# A nanobody against the ribonuclease P protein component

We began with a nanobody of 120 residues, modelled against the ribonuclease P protein component from Alicyclobacillaceae. It sat across a patch of strands and loops, using both its CDRs and its framework. Every structure and binding effect here was predicted by computer, and none was measured at the bench.

Target sequence: MQSQHRLKDSRDFRRVFRKGKSFASGRLVLYYCDNRVARVRVGFSISRKVGKAVVRNRLKRLLRAIFQRWLDELGDQPLDIVVVCRANAADADFHDLEREVERLLKKAKLLPQEAGDERP

Starting nanobody: DVQLVESGGGLVQAGGSLRLSCAASGFSISDYRMYWGRQAPGKGREWVSFIDGSDGATAYASSVKGRFTISRDNAKNTLYLQMNNLKPEDTALYYCAKLEDDDRGRQVSWGQGTQVTVSS

Predicted starting complex, target first:
Amino acid sequence: MQSQHRLKDSRDFRRVFRKGKSFASGRLVLYYCDNRVARVRVGFSISRKVGKAVVRNRLKRLLRAIFQRWLDELGDQPLDIVVVCRANAADADFHDLEREVERLLKKAKLLPQEAGDERP
Amino acid sequence: DVQLVESGGGLVQAGGSLRLSCAASGFSISDYRMYWGRQAPGKGREWVSFIDGSDGATAYASSVKGRFTISRDNAKNTLYLQMNNLKPEDTALYYCAKLEDDDRGRQVSWGQGTQVTVSS
């Protein structure tokens, strides 16, 4: 995932957690908030409660690959997204996480609708 | 009763200019981030520009930066888009929008739009 689409600054994570809206799935919580940098940025929050470094790095790698596929659909929206892994995400595979990410993006209404439904 | 009424569209030759207006009622535009968006035939809706309610900060999609200017008149509760150096690719239905996020996700209020057609 290109650097311009990464949420990096801890102050931006805190802003998204404080001001953003959230939706939960079985393994993930998705937070989102408007930004001023005229592009979508994605960050991941995976606490030590989820697992050791090997597990956390694996989850982060899977989530980055999943969001890389969604960047085209999300477009250039001025939007910050933070995905938090819950403890039961530790043994999730790519397919599990992909399905939950899609469900969360749809629940939050962050994806474009079908051509006949011109409203976001 | 939220209403957004766009005007100022029309047919213009490439290289020309137009100024769009969006008269808002039922809320104060100074309280929200206000957007201009557009939808070309057979394509999805894309954001064009926004202006933040509180501090007036602006941003532009890369495709229009340097050519389009968003502004507002808070006393008239009206949003503007000055479009210069128009290109055939700018042909679209242009609409203004107010975004809110709630527990059902991202909610968009927008008007009917005003058509801009740029001939070569």

Numbering runs sequentially along each chain, with no antibody scheme applied. In CDR1, Arg33 rested against target Asp34. In CDR2, Asp52 and Asp55 formed salt bridges with target Arg36, while Phe50 lay against that arginine and target Pro78. From CDR3, Asp101 reached target Lys21 and Tyr32, and Arg106 paired with target Asp34.

The framework filled out the site. Its Trp47 covered target Ala38, Asp76 and Pro78, and its Arg45 and Trp110 met the target's C-terminal tail. This design was our first current lead.

## CDR1 and CDR3 around target Asp34

The first design carried R33Y. Besides leaning on target Asp34, this CDR1 arginine had hydrogen-bonded to the backbone of target Asn35, close to the like charge of target Arg36. Predicted affinity fell sharply, and the nanobody could no longer be placed with confidence. A rigid, neutral ring probably could not replace a flexible, positive hydrogen-bond donor beside an aspartate.

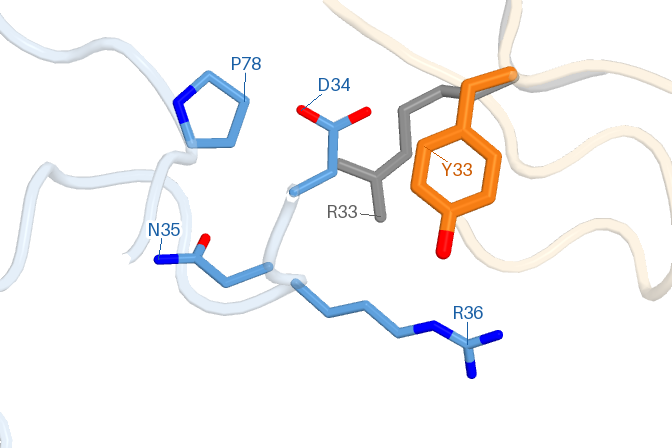
R33Y is laid onto the earlier pose, with the old side chain gray, the new one orange, and target Asp34, Asn35, Arg36 and Pro78 blue. These views use one predicted model apiece and draw its polar contacts as dashes; a bond that most other predictions lack is treated as absent in the text.

In CDR3, V108M replaced a valine that only grazed target Pro120. The result was a large predicted loss, with no dependable binding arrangement. So faint a contact does not explain the result, although the longer methionine may have lacked room.

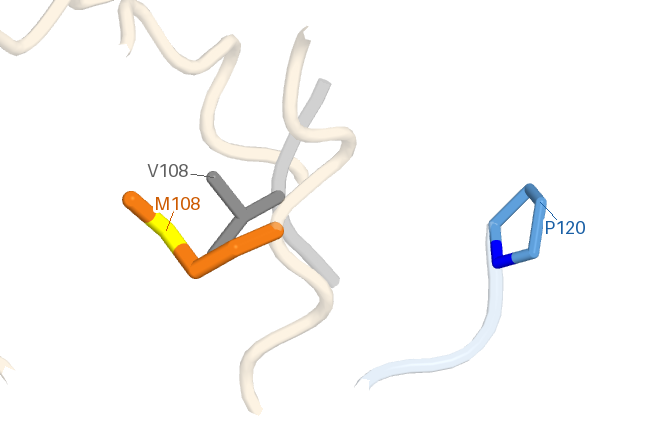
V108M is shown beside target Pro120.

D101S shortened the CDR3 aspartate that lay against target Lys21 and Tyr32 and hydrogen-bonded to the tyrosine, near the like charge of target Asp34. Predicted affinity was far lower, and the complex became uncertain. Serine may have been too short to keep those contacts, outweighing any relief from charge repulsion.

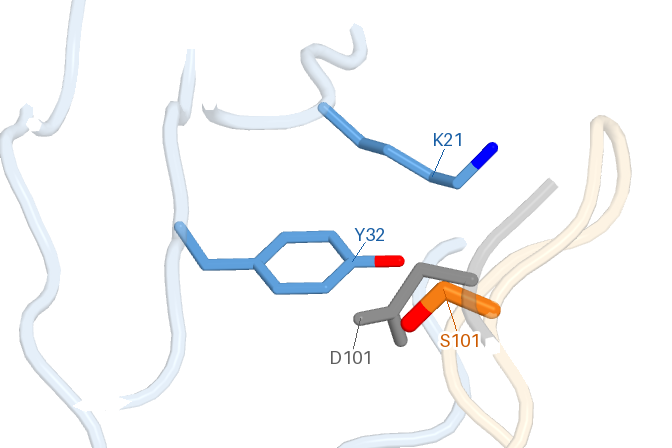
D101S appears with target Lys21 and Tyr32.

At the same position, D101Y offered target Lys21 and Tyr32 an aromatic ring in place of the aspartate. Again predicted affinity dropped steeply, leaving no trustworthy contacts to inspect. With both a smaller and a larger neutral residue disfavored, the site seemed to depend on aspartate's size, its charge, or both.

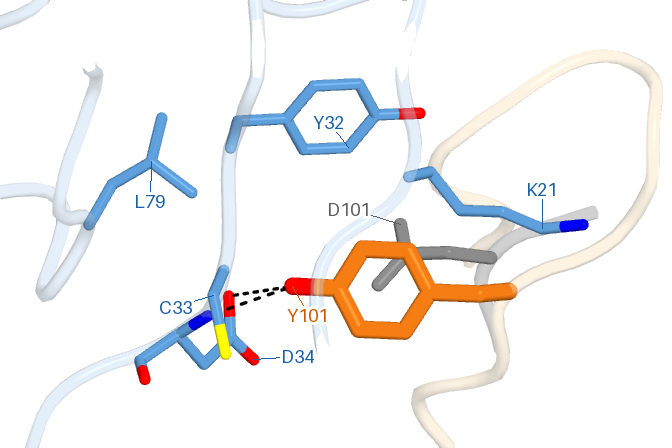
D101Y is drawn among target Lys21, Tyr32, Asp34 and Leu79.

Next, R106G removed the CDR3 side chain that formed a salt bridge with target Asp34 and rested on target Leu110. This residue also shared a backbone hydrogen bond with target Ala108. A large predicted loss followed, and the nanobody had no clear placement. Glycine gave up both charge and packing, and it may have loosened the loop as well.

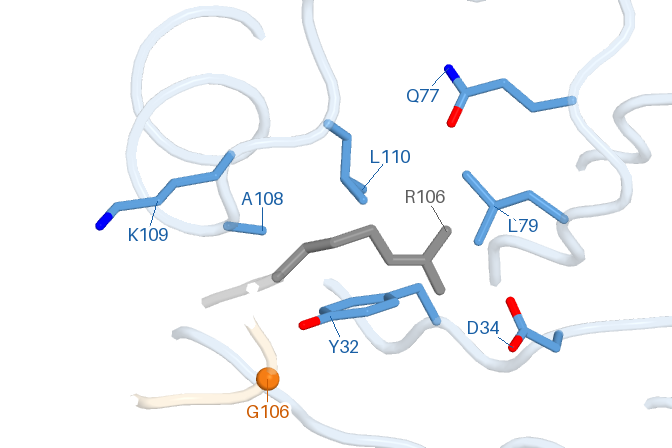
R106G is overlaid on the earlier pose near target Asp34, Ala108 and Leu110.

R106V put a small, branched hydrophobic group where that arginine had met target Asp34 and Leu110. Predicted affinity was again far below the current lead's, with no reliable model of the complex. Some nonpolar bulk was apparently a poor replacement for arginine's reach and charge.

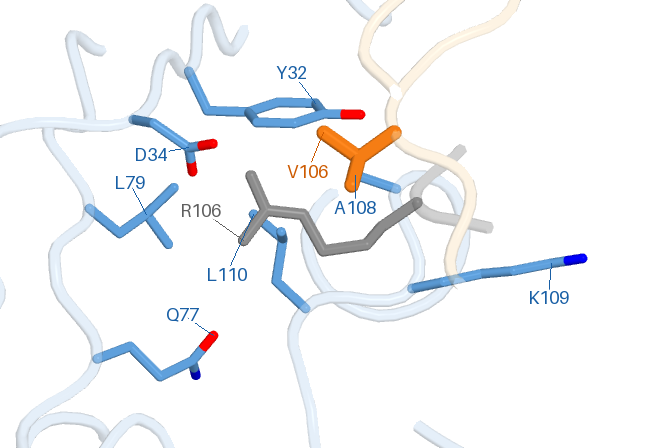
R106V is laid onto the earlier pose beside target Tyr32, Asp34 and Leu110.

## CDR2 and the edge of CDR3

Over in CDR2, A59Y enlarged an alanine that had no consistent contact with the target. Predicted affinity fell a long way, and the binding geometry became doubtful. No lost contact of the alanine accounts for this, but the ring may have crowded nearby interface residues.

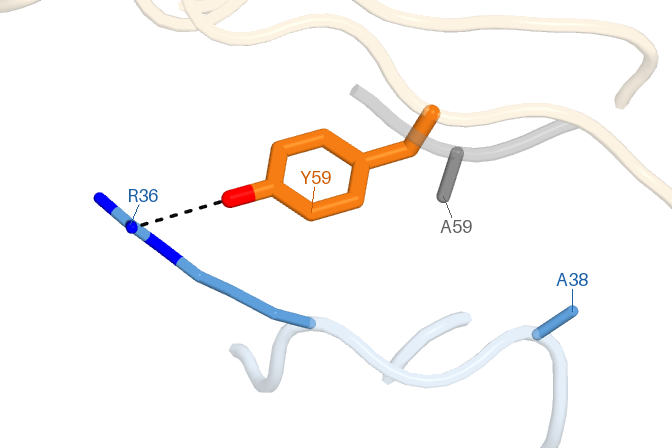
A59Y is shown with target Arg36 and Ala38.

F50V exchanged the CDR2 ring lying against target Arg36 and Pro78 for a much smaller side chain. This brought a heavy predicted loss. No convincing complex emerged, but a plausible reading is that valine could not fill the space beside the proline, a residue that often pairs well with aromatic rings.

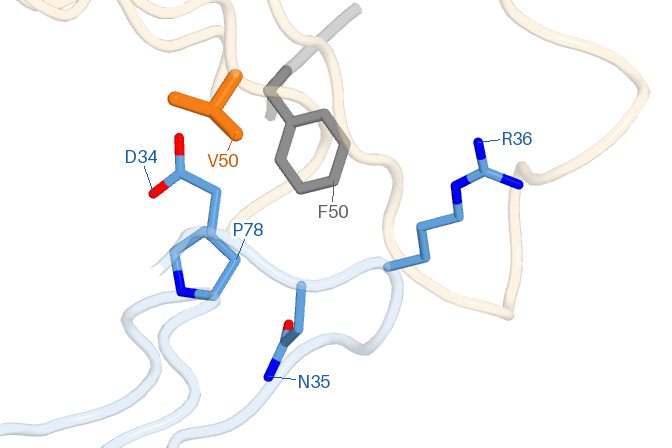
F50V faces target Asp34, Asn35, Arg36 and Pro78.

R104K swapped one positive residue for another at a CDR3 position that lightly brushed target Phe23, Lys107 and Lys109. Predicted affinity rose, and this design became the current lead. The lysine made the same glancing contacts, so they do not explain the gain. Its smaller charged tip may simply have been easier to accommodate.

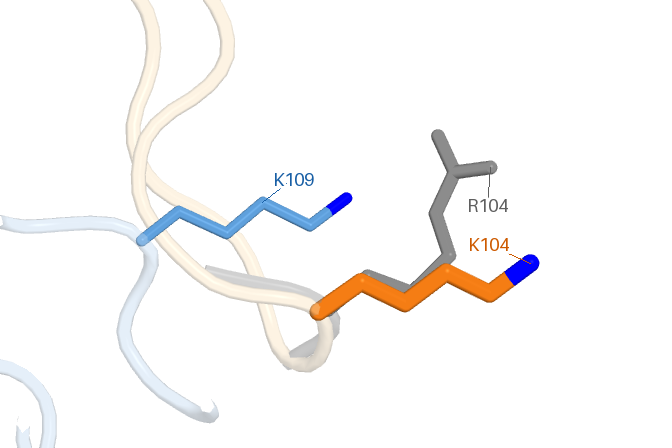
R104K is drawn next to target Lys109.

From that design, K104Y placed a neutral ring at the same loose contact with target Phe23, Lys107 and Lys109. Predicted affinity was much lower, and the nanobody's position was unresolved, so Lys104 stayed. Arginine and lysine had both been accommodated, which suggested a need for flexibility or positive charge here.

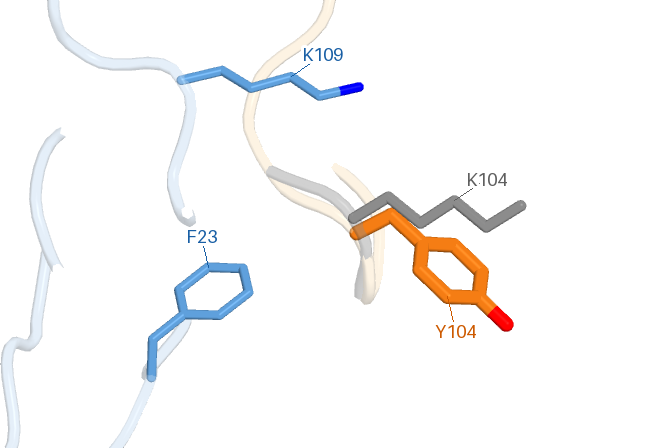
K104Y appears alongside target Phe23 and Lys109.

D52Q neutralized and lengthened a CDR2 aspartate that had formed a salt bridge with target Arg36. The predicted loss was large. Glutamine lacked the bridge and merely skimmed target Asp34. Binder Arg33 also lost its hydrogen bond to target Asn35 and its proximity to target Arg36, while binder Ala57 lost its contact with that arginine. The aspartate therefore seemed to help organize this whole corner of the interface.

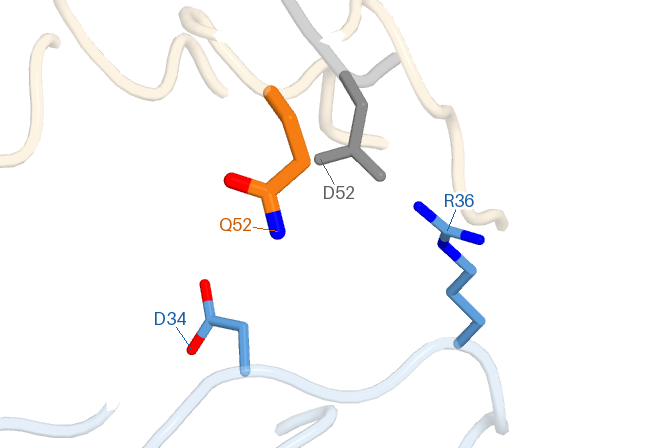
D52Q is shown with target Asp34 and Arg36.

## CDR3 along target Tyr32 and Lys109

D101S came up again, now with binder Lys104 in place, removing the aspartate that touched target Lys21 and hydrogen-bonded to target Tyr32. As before, predicted affinity fell sharply and no arrangement could be trusted. The nearby lysine had apparently done nothing to make the aspartate dispensable.

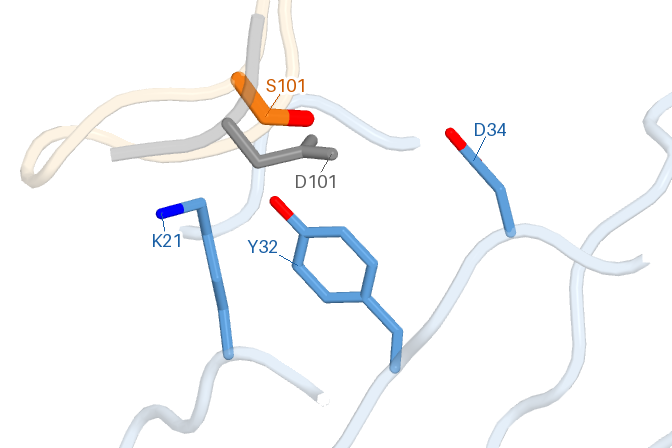
D101S is viewed with target Lys21, Tyr32 and Asp34.

R106Q put a polar, uncharged residue in place of the CDR3 arginine. In the current lead, that arginine paired with target Asp34, lay along target Lys109 and Leu110, and made backbone hydrogen bonds to target Tyr32 and Ala108. Predicted affinity came out far lower, with the complex poorly defined. Glycine, valine and glutamine all lacked the long, positive side chain, pointing to the salt bridge as a likely requirement.

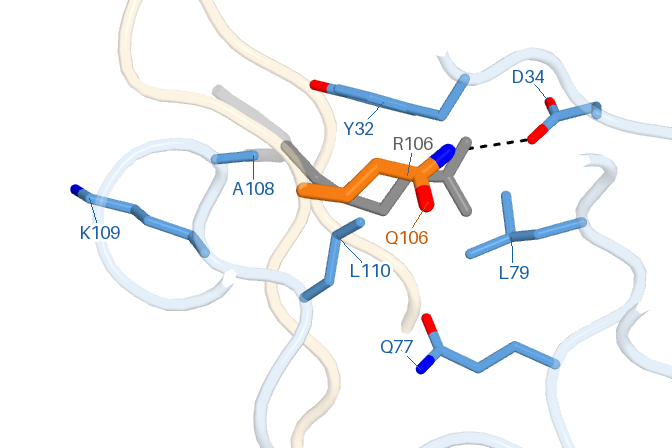
R106Q is drawn among target Tyr32, Asp34, Ala108, Lys109 and Leu110.

One residue along, Q107F replaced a glutamine in only marginal contact with target Lys109. This too gave a large predicted loss and an uncertain placement. The contacts offer little explanation, though a bulky hydrophobic group could have disturbed the loop next to binder Arg106.

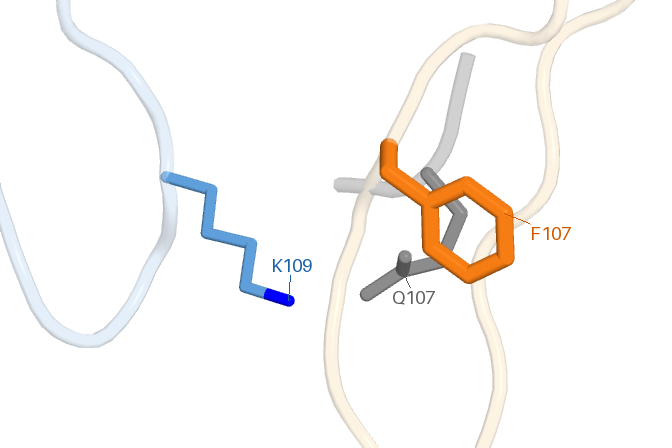
Q107F is superimposed on the earlier pose near target Lys109.

## CDR2 against target Arg36 and Pro78

A57Y added an aromatic ring where a CDR2 alanine rested against target Arg36. Predicted affinity was higher, and the substitution joined R104K in the current lead. The tyrosine kept the contact with the arginine, while binder Phe50 gave up its own. An aromatic face can stack against arginine's flat, charged group, which may have made tyrosine the better partner.

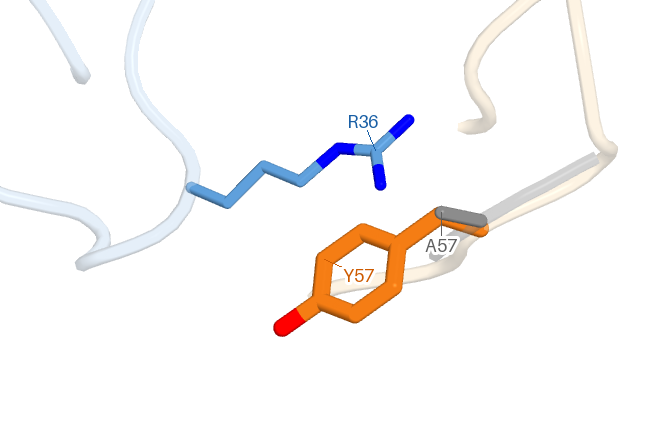
A57Y is shown beside target Arg36.

With binder Phe50 now resting only on target Pro78, F50L replaced its ring with an aliphatic side chain. Predicted affinity fell, and the phenylalanine was kept. Leucine still reached the proline, and binder Arg33 even gained a salt bridge with target Asp34. Taken with the valine result, this suggested that the position preferred a broad aromatic surface to a smaller hydrophobic one.

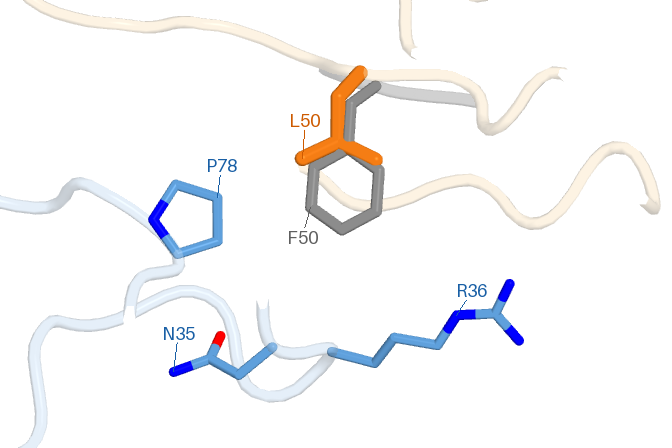
F50L appears with target Asn35, Arg36 and Pro78.

Y57W then enlarged the ring that lay against target Arg36. Predicted affinity was essentially unchanged, so the current lead retained its tyrosine. Tryptophan met the same arginine, and the smaller ring probably already supplied most of what that contact could offer.

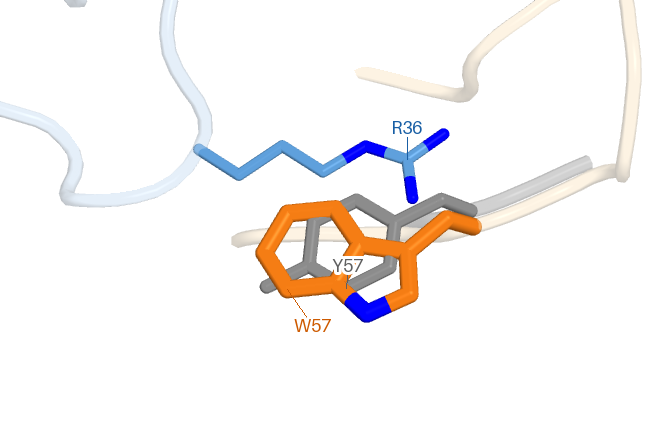
Y57W is drawn against target Arg36.

## The base of CDR3

L99V shortened a CDR3 leucine that just reached target Asp34. There was a predicted gain, making this design the current lead. Valine instead brushed target Pro120, while binder Arg33 gained a salt bridge with target Asp34 and binder Arg106 settled against target Tyr32. The smaller side chain may have let these arginines sit better. The same bridge had appeared with F50L, however, so it was no guarantee of improvement.

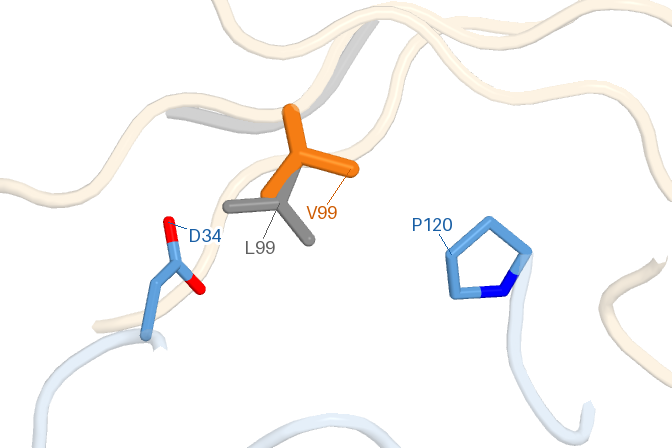
L99V is shown with target Asp34 and Pro120.

## The interface as a whole

The best design overall combined R104K, A57Y and L99V. Its predicted affinity was far higher than the starting design's, and its interface was modelled with confidence.

Final nanobody: DVQLVESGGGLVQAGGSLRLSCAASGFSISDYRMYWGRQAPGKGREWVSFIDGSDGYTAYASSVKGRFTISRDNAKNTLYLQMNNLKPEDTALYYCAKVEDDDKGRQVSWGQGTQVTVSS

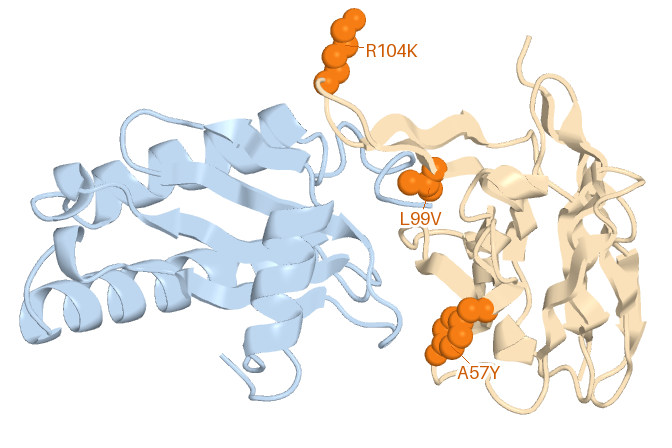
The whole final complex has the target in pale blue and the nanobody in pale orange, with side chains that differ from the start as orange spheres.

So what did this target want from a binder? The predictions favored complementary charges at the center: binder Arg33 and Arg106 for target Asp34, and binder Asp52 and Asp55 for target Arg36. They also favored keeping binder Asp101 beside target Lys21 and Tyr32. Of these, Asp55 was never varied, so its role rests on the modelled structure alone.

Around those charges, the predictions favored aromatic rings, with binder Phe50 on target Pro78 and either tyrosine or tryptophan at binder position 57 on target Arg36. Binder Tyr35 and Trp47, both untested, also lay against that proline. In CDR3, the preferred residues were compact valines at positions 99 and 108, near target Pro120, and a lysine at 104.

The changes to avoid, by these predictions, were neutralizing the central charged residues, shrinking binder Phe50, and assuming that a light contact meant spare room. Aromatic rings at binder positions 59, 104 and 107, and methionine at 108, all brought large predicted losses. Added bulk helped only at binder position 57, where the side chain already rested against the target.